# Substitutions in a Minibinder Against an HPt Domain-Containing Protein

The binder covered a helical surface of its target, an HPt domain-containing protein from Alphaproteobacteria. Hydrophobic side chains clustered toward one end of this surface, while polar and basic ones lined much of the rest.

Target sequence: MKVRLSLNQRYGVYLENDPMPHHPSPIDHTHLDNFTGGDKALQDEVIDIFIKNAPNYFAALETSSPQDWRTALHRLKGAARSIGAKPLALLAQTAEKAEPKDYEAHRCALRQEIARLKSTIAR

Starting sequence of the 89-residue minibinder: MKNYEVKSIKIEQQGHVYILIIDVEINGEPLSSEFLQPIGKDTKKALKEIRKMAEEFLEEVLDLSDEENKEAFDEIMKEVDKVIEEVLQ

A model of the two together, with the target as the first chain:
Amino acid sequence: MKVRLSLNQRYGVYLENDPMPHHPSPIDHTHLDNFTGGDKALQDEVIDIFIKNAPNYFAALETSSPQDWRTALHRLKGAARSIGAKPLALLAQTAEKAEPKDYEAHRCALRQEIARLKSTIAR
Amino acid sequence: MKNYEVKSIKIEQQGHVYILIIDVEINGEPLSSEFLQPIGKDTKKALKEIRKMAEEFLEEVLDLSDEENKEAFDEIMKEVDKVIEEVLQ
Repeated sequence: MKVRLSLNQRYGVYLENDPMPHHPSPIDHTHLDNFTGGDKALQDEVIDIFIKNAPNYFAALETSSPQDWRTALHRLKGAARSIGAKPLALLAQTAEKAEPKDYEAHRCALRQEIARLKSTIAR
Repeated sequence: MKNYEVKSIKIEQQGHVYILIIDVEINGEPLSSEFLQPIGKDTKKALKEIRKMAEEFLEEVLDLSDEENKEAFDEIMKEVDKVIEEVLQ
């Protein structure tokens, strides 16, 4: 809803070329803090392991079969939720309902969000 | 009469992270999920949290008012508990 999280109202302190948080943070650090006692290295390790395993999710998403598509997205959604990657999990949930003609657009959105997530540990 | 089949349930460890992988069939449809959990200082707490993630997943995908689905839920969670106990030993 535009009033709650308007794209036109996101943080106005950015220069035009700066990344803007048009969406929620890629990761919910409160989620990870609860399991790690605030251990940032462990949090980064969890995210790094998820990113390292991501090619397996995308290999499974290279399909035209709706059954295989849904199965792959359930796996990606579960892994994303477990680490607190809520925007990615929401994108996976949305993609579950897609028709095959839209699969490539959903793969693209998922790759972009994973890249955004990866930037949180590559700094 | 079973409406489900457990294909694989396992916990792997990569570094300081547990990964629970669930592969089952419900009414002939494949259903798969994966959960990552940092181990931290308390292994039992980590395994309780990953169990909770599996439980929530099954509650989301199974209509538990259906008796066959309730039986599937209970049996799959027994397999999850078995795998967790193997890690604890």

The binder's third strand lay along the target's helices and supplied most of the contacts. All structures and binding outcomes came from computed predictions, not from measurement.

## 1. Q37E

Binder Gln37, in the third strand, rested against target Phe35. Relative to the starting design, Q37E was predicted to be detrimental to binding. Glu37 only grazed the ring, a change too small to explain the result clearly, although a negative charge may have been unwelcome beside this nonpolar group. The starting design remained the running best.

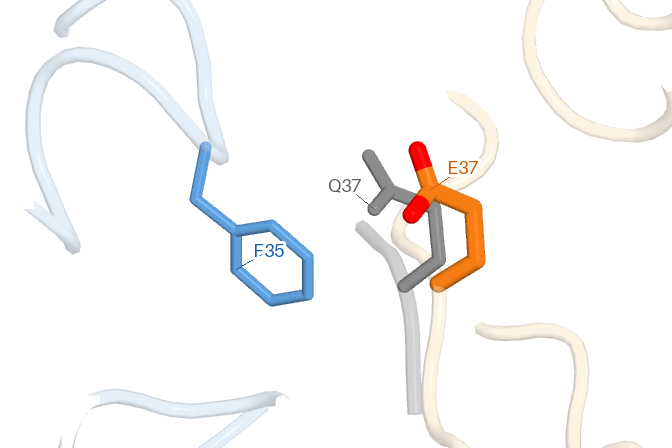
Q37E near target Phe35, with the old side chain in gray, the new one in orange and the target in blue. Each close-up shows one of several predicted models, with close polar atoms joined by dashes; the description keeps to bonds found in a majority of the models.

## 2. F35Y

The binder's own Phe35, also in the third strand, lay over target Gly78. In the model, F35Y favored binding, and the variant became the running best. Tyr35 still covered Gly78 and also reached target Ser82, which binder Met53 no longer touched. Binder Ser32 gained a backbone hydrogen bond to target His74. A glycine leaves room for a ring on a helix surface, and the added hydroxyl may have suited the polar rim of that space.

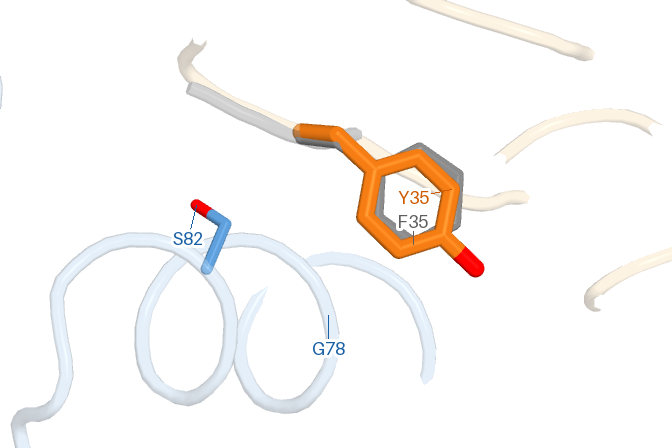
F35Y with target Gly78 and Ser82.

## 3. E34K/Q37R/P38F

Binder Glu34, midway along the third strand, formed a salt bridge with target Arg75, a hydrogen bond with Tyr57 and a backbone hydrogen bond with Ala79. Binder Gln37 grazed target Phe35, while Pro38 nestled against target Phe35, Thr36 and Leu42. With E34K/Q37R/P38F, predicted binding weakened greatly. The variant could not be placed reliably, so its contacts were unknown. Charge repulsion at target Arg75 and crowding by the new phenylalanine were both plausible causes.

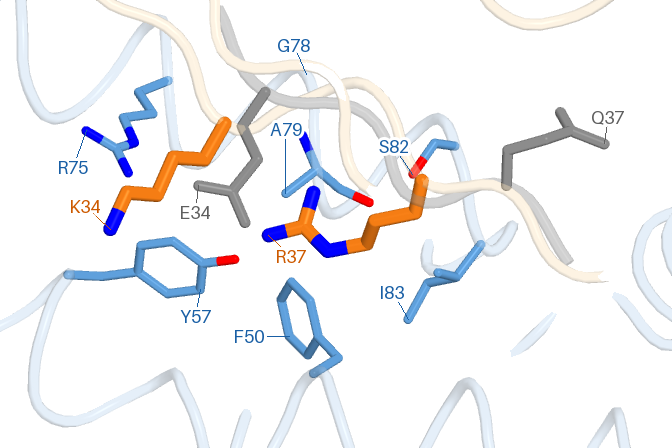
E34K and Q37R, laid onto the earlier pose, with target Phe50, Tyr57, Arg75, Gly78, Ala79, Ser82 and Ile83.

## 4. Q14R/E29I/E34P

Binder Gln14, in the first strand, touched target Ile49, and binder Glu29 and Glu34 paired with target Arg70 and Arg75, respectively. The computed effect of Q14R/E29I/E34P was strongly unfavorable. The binder took a different pose, with Arg14 bridging to target Glu45, Ile29 against target Thr71 and its neighbors, and Pro34 against target Ile49 and Ile83. Removing the glutamates probably released the strand from its original position.

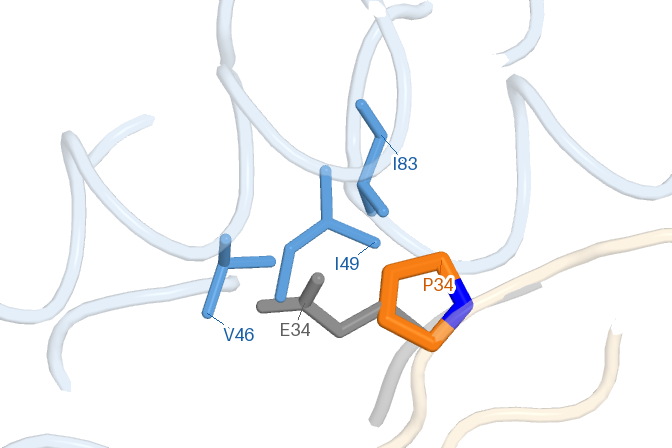
E34P with target Val46, Ile49 and Ile83, the old binder laid onto the new pose.

## 5. L31I/F57Y/E60F

Binder Leu31 brushed target Thr71. In the binder's first helix, Phe57 leaned on target His74, and Glu60 lightly touched target His74 and Arg81. With L31I/F57Y/E60F adopted, the target was expected to be held far more weakly. Ile31 made no lasting contact, Tyr57 hydrogen-bonded to target His74, and Phe60 met target Ser6 and Arg10, outside the main site. Binder Glu34 lost its salt bridge, which may have outweighed these additions.

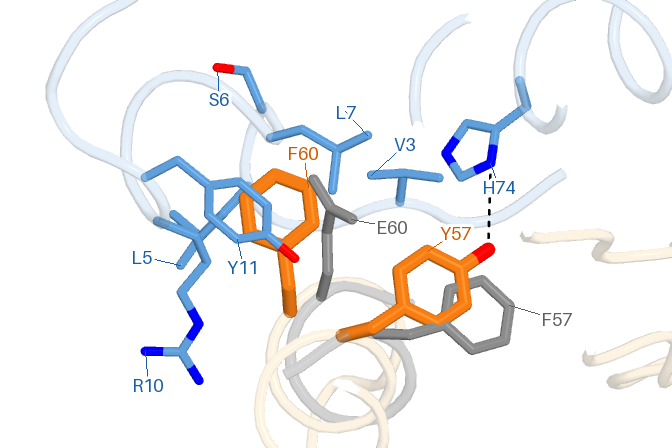
E60F and F57Y with target residues including Ser6, Arg10 and His74, the old binder laid onto the new pose.

## 6. G15P/P30A/F57Y

Gly15, in a binder loop, skimmed target Glu45. Binder Pro30 touched target Gln67 and made a backbone hydrogen bond to Thr71, while Phe57 lay against target His74. With G15P/P30A/F57Y applied, modelled binding was sharply reduced. Pro15 and Ala30 kept the Glu45 and Thr71 contacts, and binder Tyr57 reached target Lys77 and the His74 backbone. However, binder His16 and Ser32 lost their backbone hydrogen bonds. Proline may have strained the loop, though its effect was not isolated.

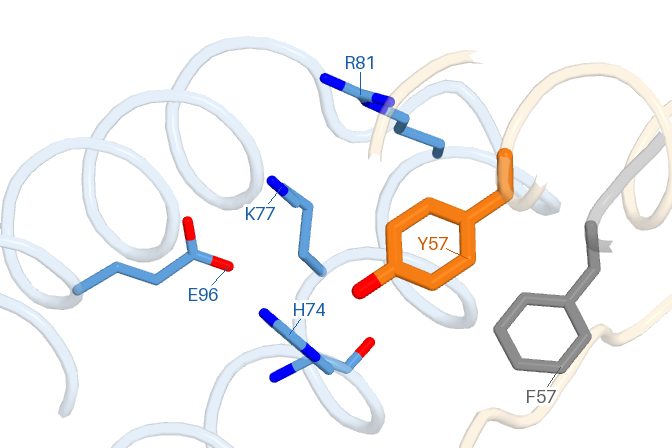
F57Y with target His74, Lys77, Arg81 and Glu96.

## 7. H16E/P30D/E34P

Binder His16 hydrogen-bonded to target Glu45, Pro30 met target Gln67 and Thr71, and Glu34 engaged target Tyr57, Arg75 and Ala79. Relative to the running best, H16E/P30D/E34P was predicted to be highly detrimental. Backbone hydrogen bonds survived at each position, and Glu16 touched target Leu42, but the side-chain bonds to target Glu45, Tyr57 and Arg75 disappeared. Backbone bonding apparently could not compensate for them.

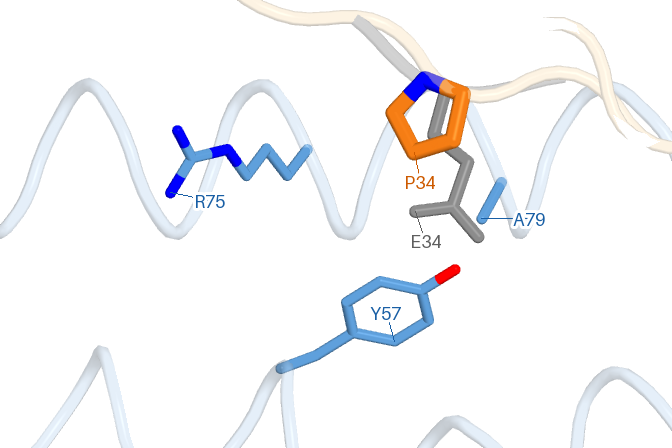
E34P with target Tyr57, Arg75 and Ala79.

## 8. P30Q/S32H/E34W

Binder Ser32 bonded to target His74 and lay against Arg75, between Pro30 at target Thr71 and Glu34 at target Tyr57 and Arg75. In the model, P30Q/S32H/E34W strongly disfavored binding. Gln30 and His32 lost their predecessors' backbone hydrogen bonds, while Trp34 spread across target Asn53, Tyr57, Arg75 and Ala79. Broader packing seemed a poor exchange for matched polar partners.

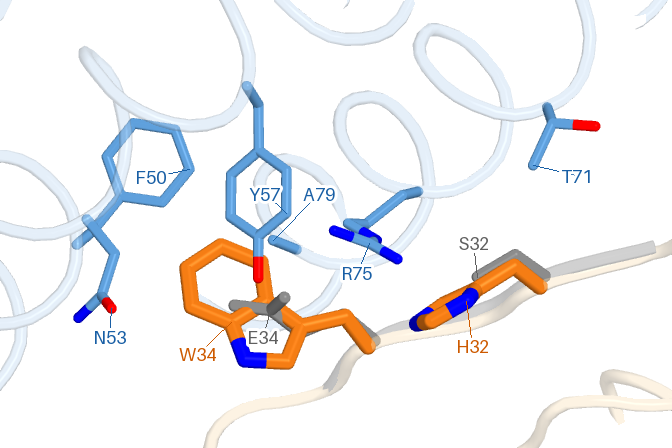
E34W and S32H with target Phe50, Asn53, Tyr57, Thr71, Arg75 and Ala79.

## 9. S32G/E34K/L36D

Binder Ser32 and Glu34 both contacted target Arg75, and Leu36 sat in a hydrophobic patch formed by target Phe50, Ala79 and Ile83. With S32G/E34K/L36D, predicted binding weakened severely. The pose shifted, leaving Gly32 with little contact and Lys34 near the like charge of target Arg75. Asp36 left the patch and took over the bonds to target Tyr57 and Arg75, suggesting that this site drew in a carboxylate even at the cost of displacing the strand.

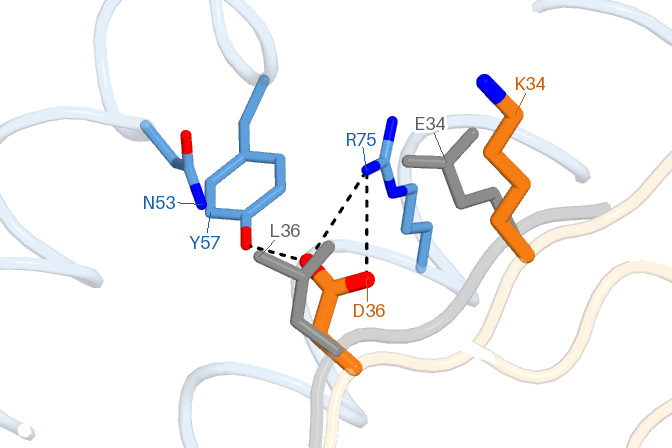
L36D and E34K with target Asn53, Tyr57 and Arg75, the old binder laid onto the new pose.

## 10. Q14E/S33V/E34G

Binder Gln14 touched target Ile49, Ser33 skimmed target His74, Arg75 and Gly78, and Glu34 held target Tyr57 and Arg75. The computed effect of Q14E/S33V/E34G was very unfavorable. Glu14 and Val33 behaved much like the residues they replaced, but Gly34 retained only the backbone bond to target Ala79. The missing side chain, perhaps together with a more flexible strand, was the likeliest cause.

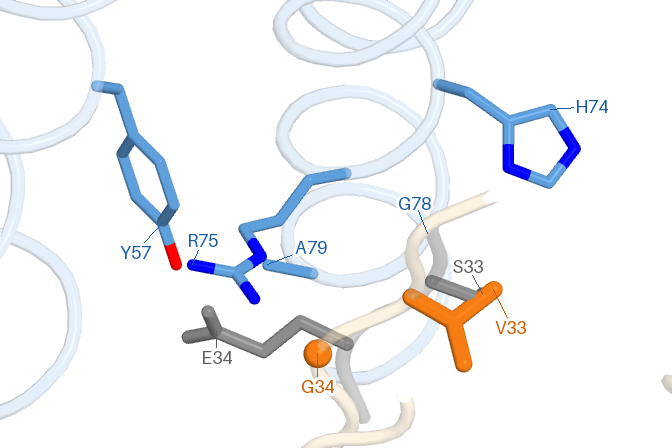
E34G and S33V with target Tyr57, His74, Arg75, Gly78 and Ala79.

## 11. I21W

Ile21, in the binder's second strand, rested against target Arg75. With I21W adopted, the target was expected to be held more weakly. Trp21 kept that contact and binder Gln14 gained a hydrogen bond to target Asn53, but binder Pro30 lost its bond to target Thr71. The bulky indole may have nudged the neighboring strand out of place.

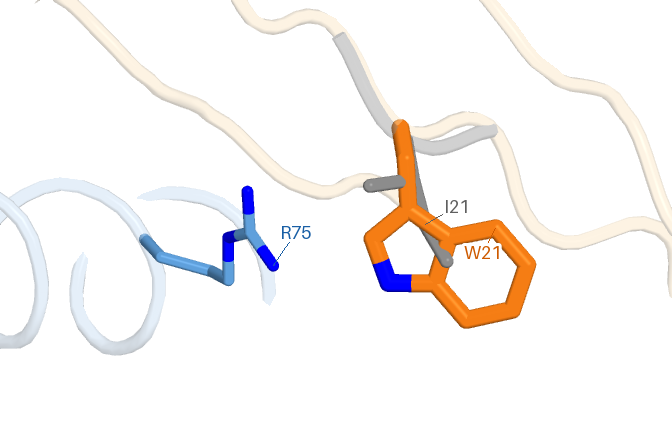
I21W with target Arg75.

## 12. E34Q/L36V/P38A

Binder Glu34, Leu36 and Pro38 faced target Arg75, Phe50 and Phe35, respectively, along with nearby residues. With E34Q/L36V/P38A applied, modelled binding was greatly reduced. Gln34 kept the hydrogen bond to target Tyr57 but could not form a salt bridge. Val36 no longer reached target Phe50 or Ala79, and Ala38 touched only target Leu42. Each substitution was chemically modest, but the losses of charge and packing probably added up.

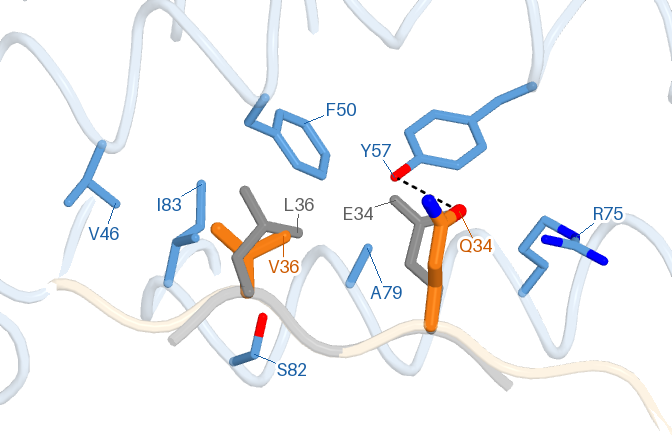
E34Q and L36V with target Val46, Phe50, Tyr57, Arg75, Ala79, Ser82 and Ile83.

## 13. V83T

Val83, in the binder's second helix, had no persistent contact with the target. V83T was predicted to be neutral for binding. Thr83 likewise stayed clear of the interface, which presumably explained why a polar residue of similar shape mattered so little. The substitution was not carried forward.

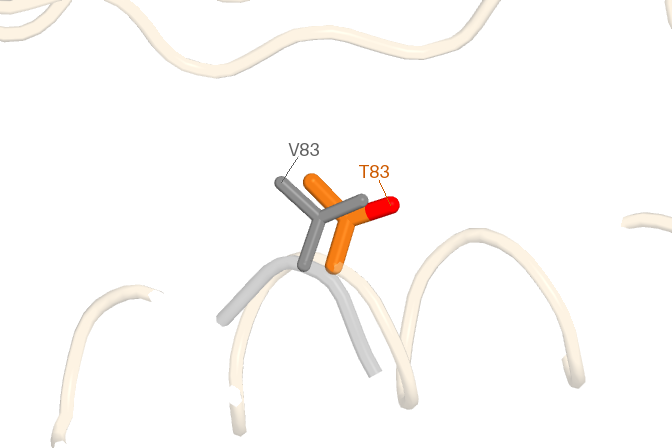
V83T, with no target residue near enough to be drawn.

## 14. P30E/E49Q/F57D

Binder Pro30 contacted target Gln67 and Thr71. In the binder's first helix, Glu49 had no stable partner on the target, and Phe57 leaned on target His74. In the model, P30E/E49Q/F57D favored binding, and these substitutions joined F35Y in the running best.

Glu30 preserved the backbone bond to target Thr71, despite the nearby negative charge of target Asp68. Gln49 brushed target Phe35, and Asp57 hydrogen-bonded to target His74. Binder Glu29, Leu31 and Ser32 gained contacts with target Gln67, His74 and Arg75, respectively, although Tyr35 lost target Ser82. A small acidic residue beside this basic stretch may have let the strand settle closer, but no single substitution could be credited.

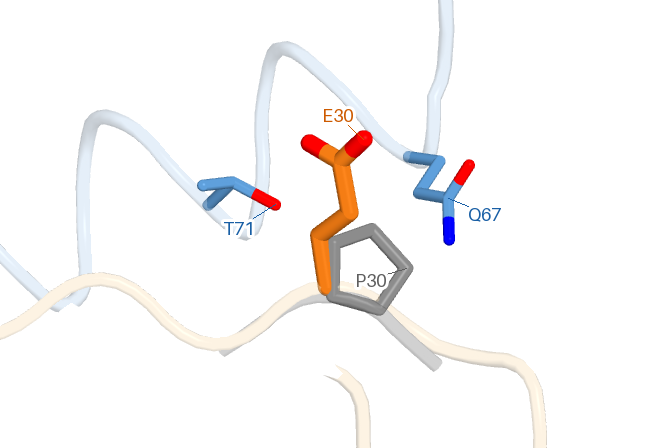
P30E with target Gln67 and Thr71.

## 15. D23Y/G28P/E34M

Binder Asp23, in the second strand, grazed target Arg75, and loop residue Gly28 grazed target Gln67. Binder Glu34 still bonded to target Tyr57 and Arg75. With D23Y/G28P/E34M, predicted binding weakened. Tyr23 made little contact, Pro28 made none that lasted, and binder Glu30 lost its bond to target Thr71. Met34 preserved the glutamate's packing and backbone bond, so it seemed to fit the space while lacking the polar chemistry.

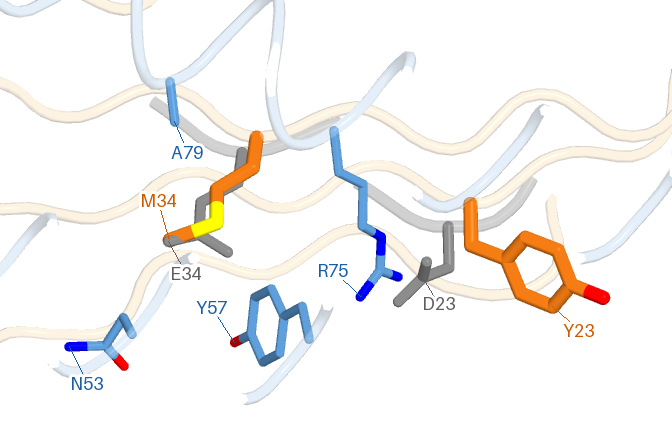
E34M and D23Y with target Asn53, Tyr57, Arg75 and Ala79.

## 16. E34P

In the running best, binder Glu34 engaged target Tyr57, Arg75 and Ala79. The computed effect of E34P alone was strongly unfavorable. Pro34 still touched Tyr57 and Arg75 and kept the backbone bond to Ala79, but the salt bridge and side-chain hydrogen bond were gone. Binder Ser32 also lost its backbone pairing with target Arg75. Proline probably both removed useful polar bonds and distorted the strand.

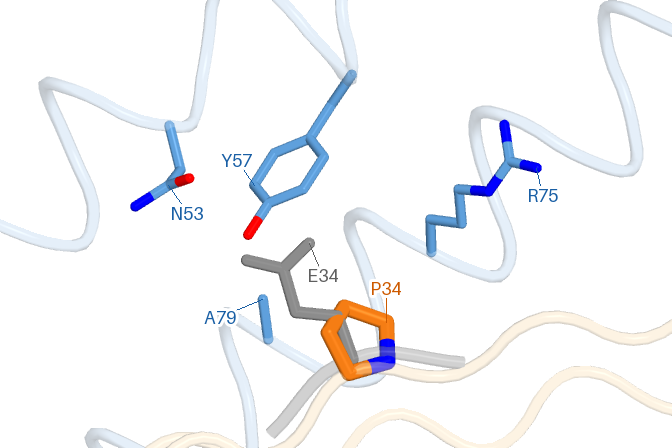
E34P with target Asn53, Tyr57, Arg75 and Ala79.

## The final design and the target's preferences

The best design was variant 14, which carried P30E/F35Y/E49Q/F57D relative to the start. Its predicted binding was far better than that of the starting design, and its interface was modelled with confidence.

Final sequence: MKNYEVKSIKIEQQGHVYILIIDVEINGEELSSEYLQPIGKDTKKALKQIRKMAEEDLEEVLDLSDEENKEAFDEIMKEVDKVIEEVLQ

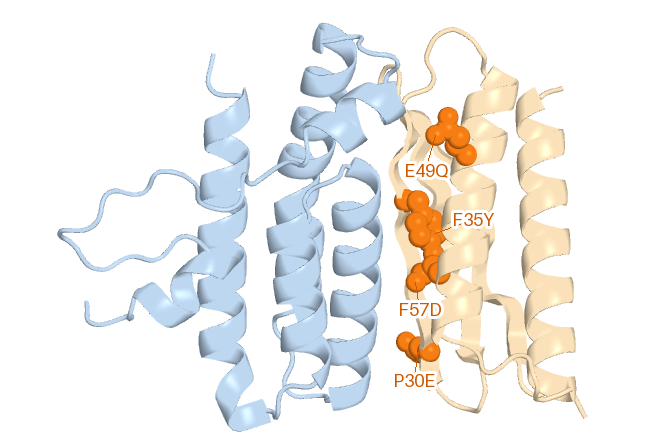
The final complex, with the target in pale blue, the binder in pale orange and side chains that differ from the start as orange spheres.

The predictions favored a binder whose third strand carried the interface and matched the chemistry beneath it. At binder position 34, that meant glutamate, facing target Tyr57 and Arg75. Every variant that replaced it fared worse, although only proline was tested alone. Binder Leu36 and Pro38 supplied nonpolar packing at the hydrophobic end, and tyrosine was preferred to phenylalanine at position 35, over target Gly78.

At the margins, binder His16 bonded to target Glu45, while Glu29 and Glu60 paired with target Arg70 and Arg81. Binder Glu30, Gln49 and Asp57 were favored as a group. The predictions argued against tryptophan at binder position 21, glutamate at 37 and loss of the negative charge at 34. On the less direct evidence of combined substitutions, they also discouraged shrinking or charging Leu36 and replacing Pro38.